Researcher: The target is a transcriptional repressor from Sphingobacterium, possibly just one domain of it.

Target sequence: MYERIISAMQEKGIIISQKRIWIVEAICRAGNVCDVEEFWLSLRKRHPISWATTYNTLRVLHDYGILEKEVSGSKSIAYYVNDEAKD

Starting minibinder, 92 residues: QNKFSFREGLRFLRDGLDLFFFFEVEDKLMFLEVKLPTKDRPNSIYTLEHENGKSVKIITDEGIKKFEGKDPEELFREIINQLYDEVIKLLQ

In silico complex, binder last:
Amino acid sequence: MYERIISAMQEKGIIISQKRIWIVEAICRAGNVCDVEEFWLSLRKRHPISWATTYNTLRVLHDYGILEKEVSGSKSIAYYVNDEAKD
Amino acid sequence: QNKFSFREGLRFLRDGLDLFFFFEVEDKLMFLEVKLPTKDRPNSIYTLEHENGKSVKIITDEGIKKFEGKDPEELFREIINQLYDEVIKLLQ
């Protein structure tokens, strides 16, 4: 999954920074991002990454079709890895 | 004016002595972190971040008693009113 997401990012011309690598690794560990804020709270325990960087990286991956998005009635945001990237 | 209406967007999360508030102002997402005082650091630390990546850190002399007995929404409103100028600066 990791290599497929990274390859998709490279193919689409998304800049790959160290912080974005940490975010992609965290996506792979979690499987899906069920709640962006809780995902970030867990991620910040491992790496010095701001909420805005995490939020915007997930949005970019969604905008380029790597992640699919779901918004709950409480306005929490979830992201799901696209089936093409899962393998 | 509805400039600081926080009811619709306010979300509160907590991790020990760290409080996290996620809210909206003028359709922009913002985040407030409150680090409560400890024995070794008697100050409170506020971090305010806009979705565009701009942020500010404020260190205060406010002790733990300011936070006792307050629900999260009441506390958020007090802090955000205190930080009004900083919120406005980040929206520019």
């Amino acid at each position: 999954m990791y290599e497929r997401i990274i390859s998709a990012m490279q193919e689409k011309g998304i800049i790959i920074s160290q912080k974005r690598i940490w975010i992609v690794e965290a996506i792979c560990r979690a499987g899906n991002v069920c709640d962006v804020e809780e995902f970030w709270l867990s991620l910040r325990k491992r790496h010095p990454i701001s909420w805005a960087t995490t939020y915007n990286t997930l949005r970019v991956l969604h905008d380029y079709g790597i992640l699919e998005k779901e918004v709950s009635g409480s306005k929490s945001i979830a992201y799901y890895v696209n089936d093409e990237a899962k393998d | 004016q509805n400039k600081f209406s926080f009811r619709e967007g306010l979300r509160f999360l907590r991790d020990g002595l760290d409080l996290f508030f996620f809210f909206e102002v003028e359709d922009k997402l913002m985040f407030l972190e409150v680090k409560l005082p400890t024995k070794d650091r008697p100050n409170s630390i506020y971090t305010l971040e806009h979705e565009n990546g701009k942020s500010v850190k404020i260190i205060t002399d406010e002790g733990i008693k300011k936070f006792e007995g307050k629900d999260p929404e009441e506390l958020f409103r007090e802090i955000i009113n205190q930080l009004y100028d900083e919120v406005i600066k980040l929206l520019q």

Where is the site?

Modeller: Mostly on the target's helices, where W40, L41, W51 and Y55 lie among charged residues such as E37, E38 and R44. The binder meets them with its strands. All structures and binding outcomes here are computed predictions, not measurements.

Researcher: Binder E33, on strand 3, forms a salt bridge with target R44. What does E33→R do?

Modeller: It is predicted to weaken binding greatly, and no reliable pose emerges. Arginine probably turns the attraction to R44 into repulsion.

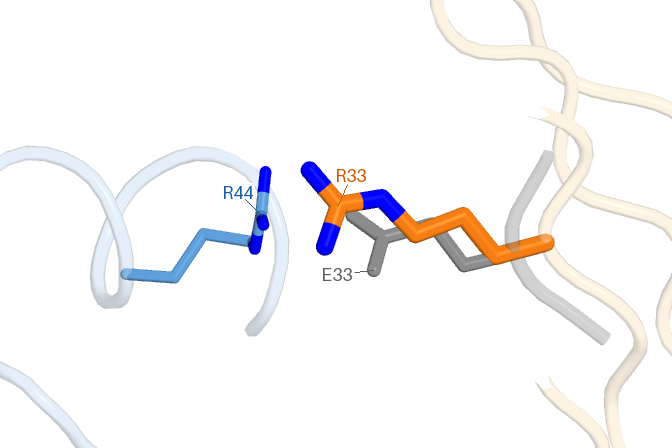
E33→R beside target R44, with the old side chain gray, the new one orange and target residues blue. In every panel, a dashed line is a polar contact in that particular model; the discussion ignores those that don't recur across predictions.

Researcher: In the binder, R11 pairs with the target's D35, E37 and E38, while E49 hydrogen-bonds to S50 and the A52 backbone and touches W51. What about R11→Y + E49→S?

Modeller: This candidate is far less likely to bind, by the model, and cannot be placed confidently. Tyrosine lacks the charge and serine the reach, so either could be responsible.

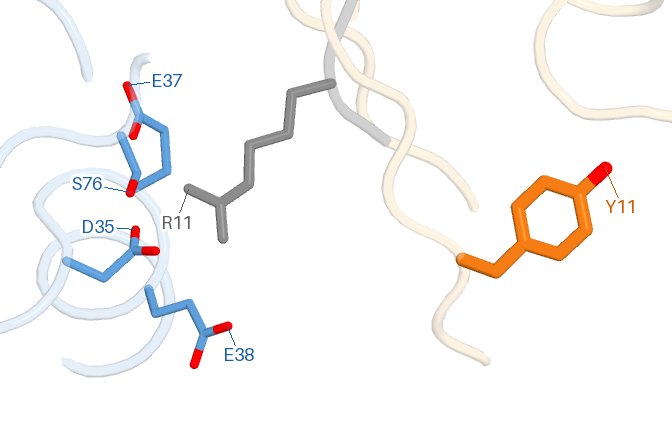
R11→Y laid onto the earlier pose, near target D35, E37 and E38.

Researcher: Binder F31, on strand 3, rests against target W40 and W51. And F31→M?

Modeller: Predicted binding is improved, making this the running best. Methionine touches both tryptophans, and binder D18 gains a salt bridge to R44. A flexible chain may fit here better than a rigid ring.

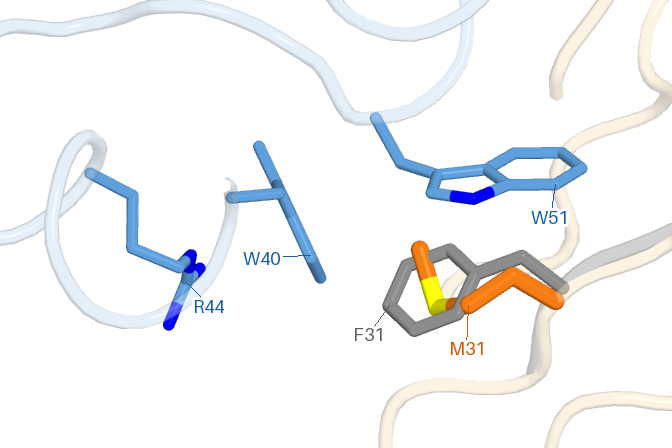
F31→M with target W40, R44 and W51.

Researcher: Binder D15 pairs with target K45, and L29 lies against W51 and Y55. How does D15→S + L29→M fare?

Modeller: It outperforms in silico, and both mutations carry forward. S15 only grazes K45, while M29 keeps both aromatic partners. Binder E51 now reaches Y55, and binder K35 no longer sits near the like-charged R44, though D18's bridge goes too. Neither mutation can be credited alone.

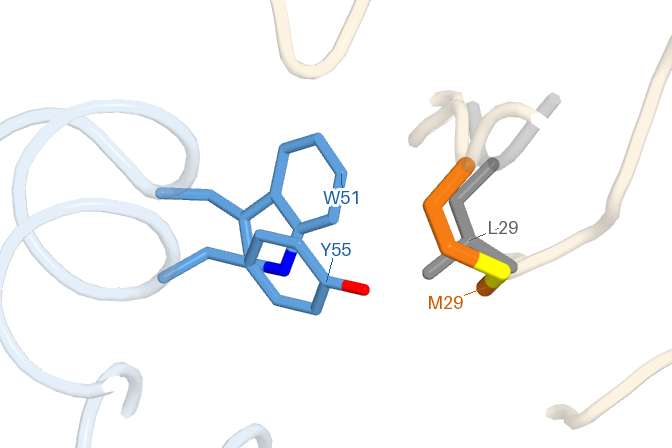
L29→M against target W51 and Y55.

Researcher: S5, in a binder loop, has no steady target contact. What happens with S5→I?

Modeller: Predicted binding is essentially unchanged, so the running best stands. Isoleucine finds no partner either, and a new salt bridge from binder E8 to target K75 brings no evident benefit.

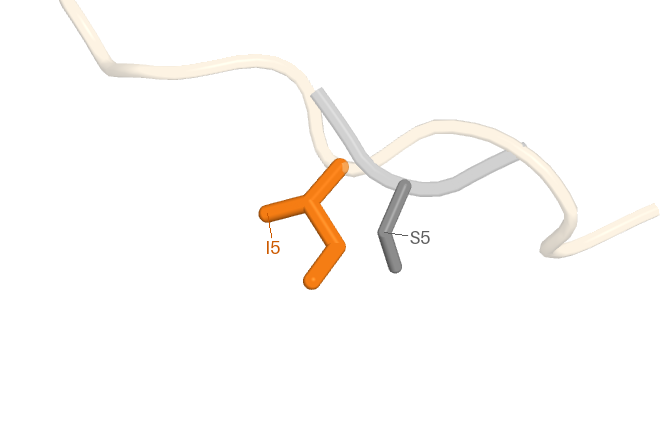
S5→I, with no target residue close enough to draw.

Researcher: Binder M31 now touches target W51, and loop residue T60 has no lasting contact. What of M31→F + T60→G?

Modeller: The candidate is predicted to bind much worse. F31 touches both tryptophans, but binder F20 loses W40 and R44. The ring may crowd its neighbor, although glycine could also loosen the loop.

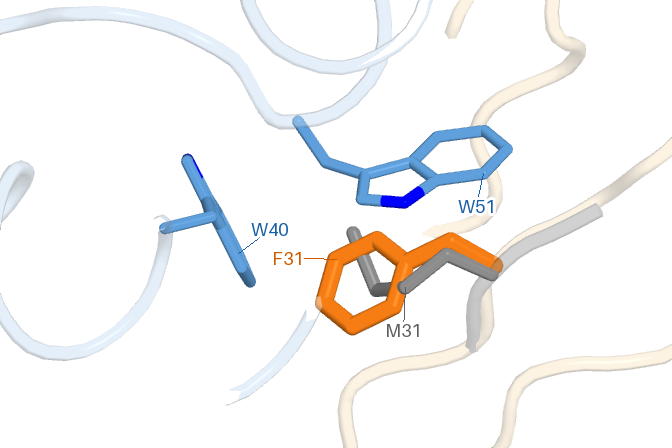
M31→F with target W40 and W51.

Researcher: Binder R11 bridges to target D35 and E37, and F20, on strand 2, covers W40, L41 and R44. Suppose R11→D + F20→E?

Modeller: Predicted binding is sharply reduced, with no dependable pose. An acid facing acids and a charge on a greasy patch are both plausible causes.

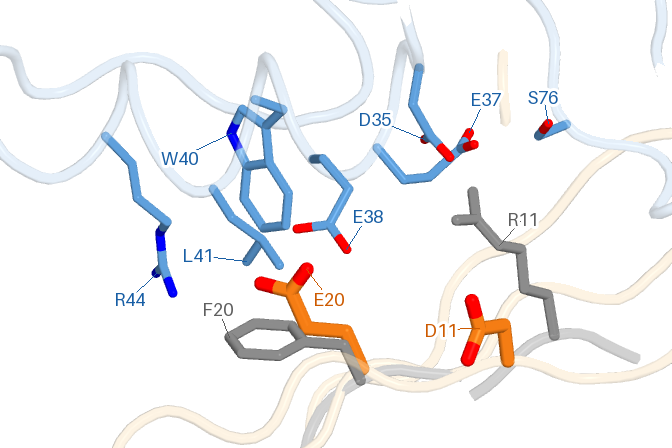
R11→D + F20→E laid onto the earlier pose, with target residues including D35, E37, W40 and L41.

Researcher: Binder F20 has those same partners, and G53, on strand 5, just brushes target A52. How about F20→W + G53→E?

Modeller: It performs about the same in silico and is not kept. W20 holds W40 and L41 but not R44, while E53 touches A52 and hydrogen-bonds to N56. Binder E49 trades its S50 bond for one to the W51 backbone. Gains and losses may cancel.

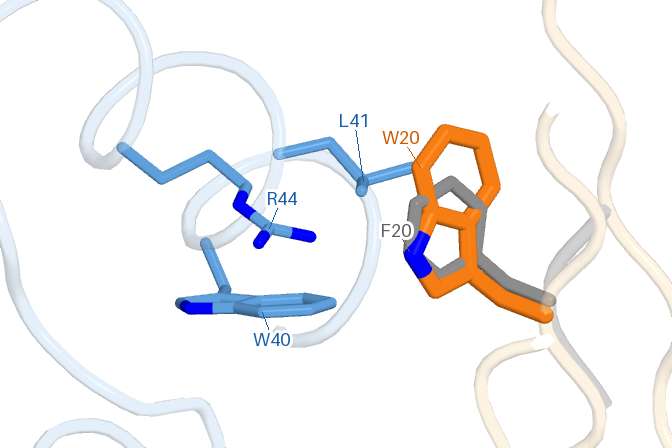
F20→W with target W40, L41 and R44.

Researcher: Binder F22, on strand 2, sits against target E37, W40 and W51, and E49 bonds to S50 and the A52 backbone. What does F22→T + E49→W give?

Modeller: A candidate much less likely to bind, by the model, with no trustworthy pose. Threonine probably leaves a hollow, and tryptophan cannot accept hydrogen bonds as glutamate does.

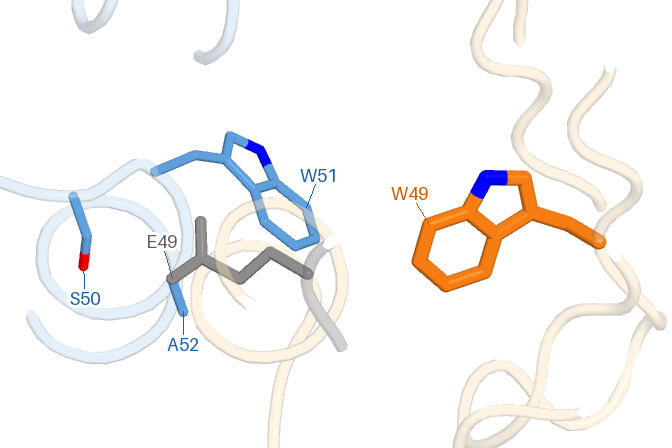
E49→W laid onto the earlier pose, beside target S50, W51 and A52.

Researcher: Binder L13, on strand 1, touches target E37, E38 and L41. Loop residue L17 and helix residue Y84 make no steady contact. And L13→K + L17→N + Y84→E?

Modeller: This is predicted to strengthen binding and becomes the running best. K13 keeps leucine's contacts and adds salt bridges to D35 and E38, while N17 and E84 stay off the interface. Lysine's hydrocarbon stem and positive tip seem well suited here, though its effect isn't isolated.

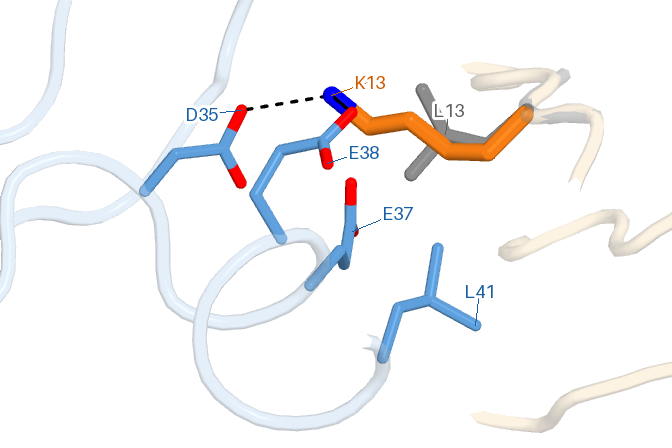
L13→K with target D35, E37, E38 and L41.

Researcher: Binder M31 lies against target W40 and W51. What about M31→Y?

Modeller: It underperforms heavily in silico. Tyrosine keeps both contacts and hydrogen-bonds to R44, but binder F20 again loses W40 and R44. That supports the idea that a ring here crowds F20.

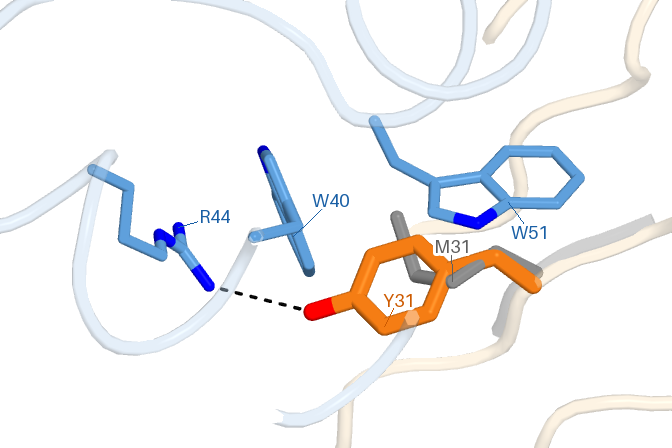
M31→Y with target W40, R44 and W51.

Researcher: Binder G9, in a loop, skims target K75, and R11 pairs with E37. How does G9→S + R11→E do?

Modeller: It is predicted to bind worse. S9 has no steady partner, and E11 sits near the target's D35 and E37, so repulsion is the likely cause.

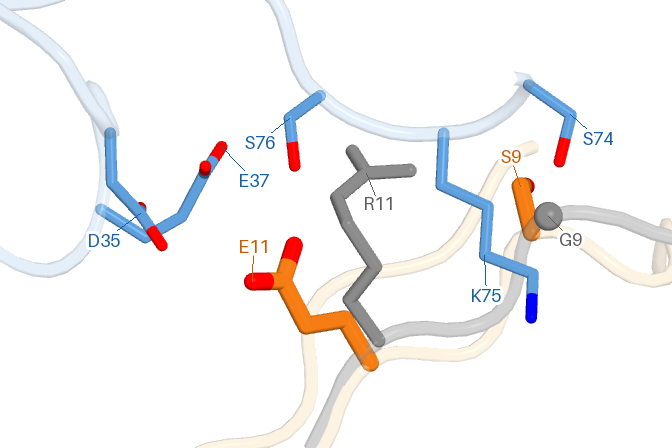
G9→S + R11→E, with target residues including D35, E37 and K75.

Researcher: Binder D18 grazes target R44, E33 bridges to it, and F20 covers W40, L41 and R44. What follows from D18→W + F20→E + E33→Y?

Modeller: Predicted binding is greatly reduced, and the pose is uncertain. Losing both F20's ring and E33's charge could explain it.

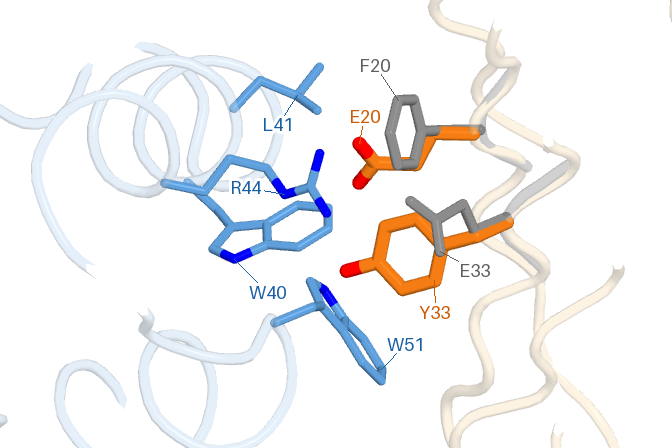
F20→E + E33→Y laid onto the earlier pose, with target W40, L41, R44 and W51.

Researcher: Binder F22, M29 and M31 all touch target W51 and between them cover W40 and Y55. What about F22→K + M29→E + M31→Q?

Modeller: The candidate is far less likely to bind, by the model, and has no convincing placement. Burying polar groups against these aromatic rings presumably costs too much.

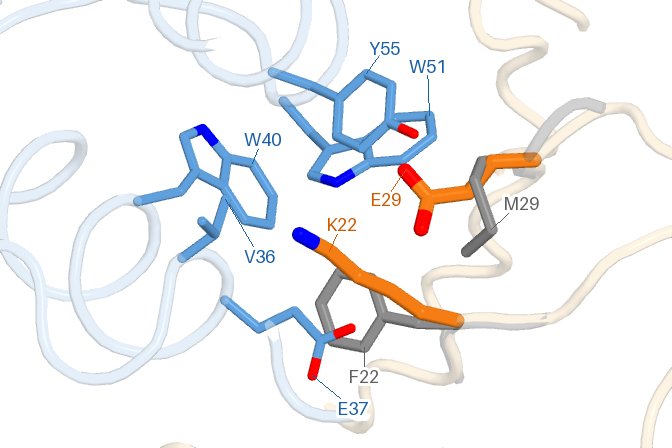
F22→K + M29→E laid onto the earlier pose, with target residues including W40, W51 and Y55.

Researcher: Binder K13 pairs with target D35 and E38, M31 touches both tryptophans, and loop residue K66 has no steady partner. And K13→L + M31→F + K66→Y?

Modeller: It is predicted to weaken binding substantially. L13 keeps the packing without the salt bridges, and Y66 stays clear of the target. F31 touches both tryptophans, but binder F20 loses R44. Lost charge and crowding may both contribute.

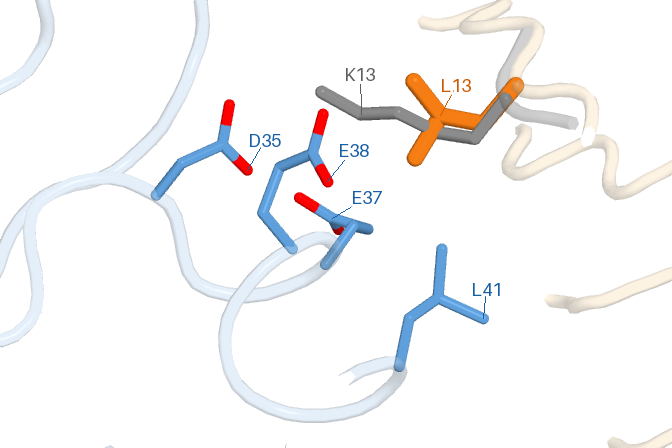
K13→L with target D35, E37, E38 and L41.

Researcher: With binder M31 against target W40 and W51, what does M31→V do?

Modeller: It underperforms in silico. Valine touches W51 but seems too short for W40, and a new bridge from binder K13 to E37 doesn't compensate.

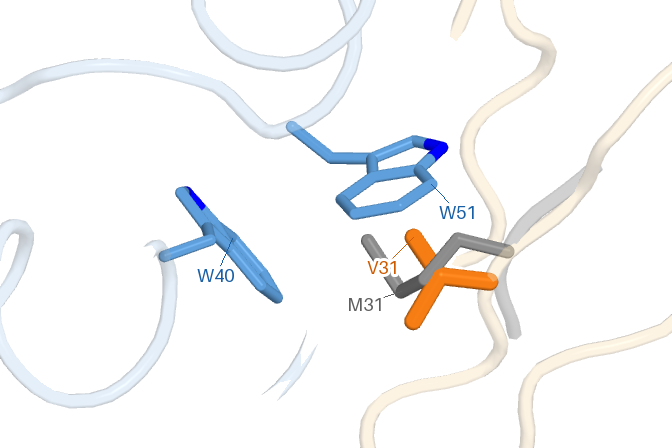
M31→V with target W40 and W51.

Researcher: Binder S15 brushes target L41 and K45, while F22 and M31 share W40 and W51. How about S15→E + F22→L + M31→K?

Modeller: It is predicted to bind far worse, with no credible pose. Lysine would put a charge against the tryptophans, and leucine probably covers them less fully than phenylalanine.

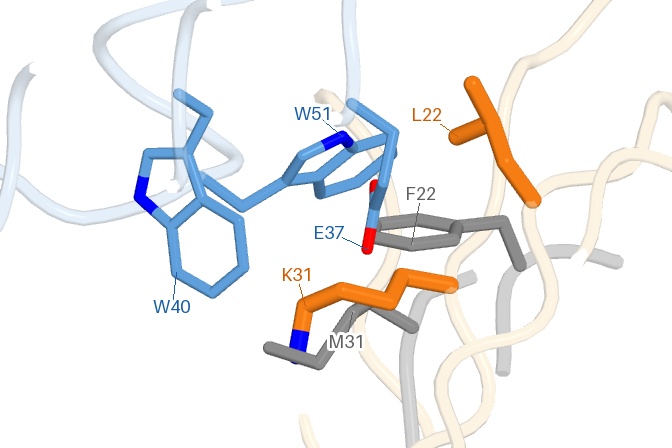
F22→L + M31→K with target E37, W40 and W51.

Researcher: Binder K13 bridges to target D35 and E38, and F22 touches E37, W40 and W51. What about K13→E + F22→L?

Modeller: Predicted binding is steeply reduced, and the pose is unresolved. Glutamate probably repels the target's acids, though the smaller leucine may share the blame.

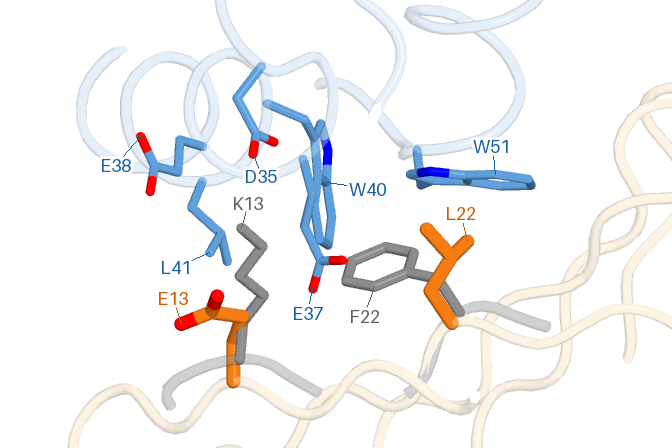
K13→E + F22→L, with target residues including D35, E38, W40 and W51.

Researcher: Which design comes out best overall?

Modeller: The one carrying L13→K + D15→S + L17→N + L29→M + F31→M + Y84→E. It is predicted to bind far better than the start, with a confidently modelled interface.

Its sequence: QNKFSFREGLRFKRSGNDLFFFFEVEDKMMMLEVKLPTKDRPNSIYTLEHENGKSVKIITDEGIKKFEGKDPEELFREIINQLEDEVIKLLQ

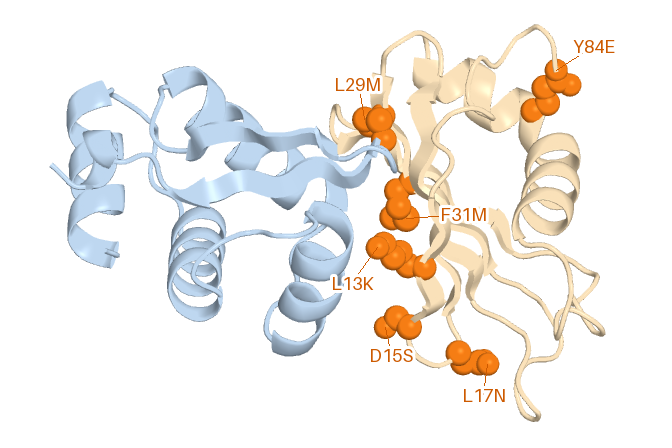
The final complex, with the target pale blue, the binder pale orange and side chains that differ from the start as orange spheres.

Researcher: So what does this target want from a binder?

Modeller: The predictions favor a nonpolar center over target W40, L41, W51 and Y55: aromatic rings at binder positions 20 and 22, and methionines at 29 and 31. Position 31 has the clearest evidence, with methionine preferred to phenylalanine, tyrosine and valine.

Around that center, they favor complementary charges. Binder R11 and K13 face the target's D35, E37 and E38, binder E33 meets R44, and binder E51 meets R59. Binder E49 supplies hydrogen bonds to target S50 and the A52 backbone.

They argue against acids at binder 11 or 13, arginine at 33, rings at 31, and polar or smaller side chains in the center, although much of that evidence comes from combined mutations.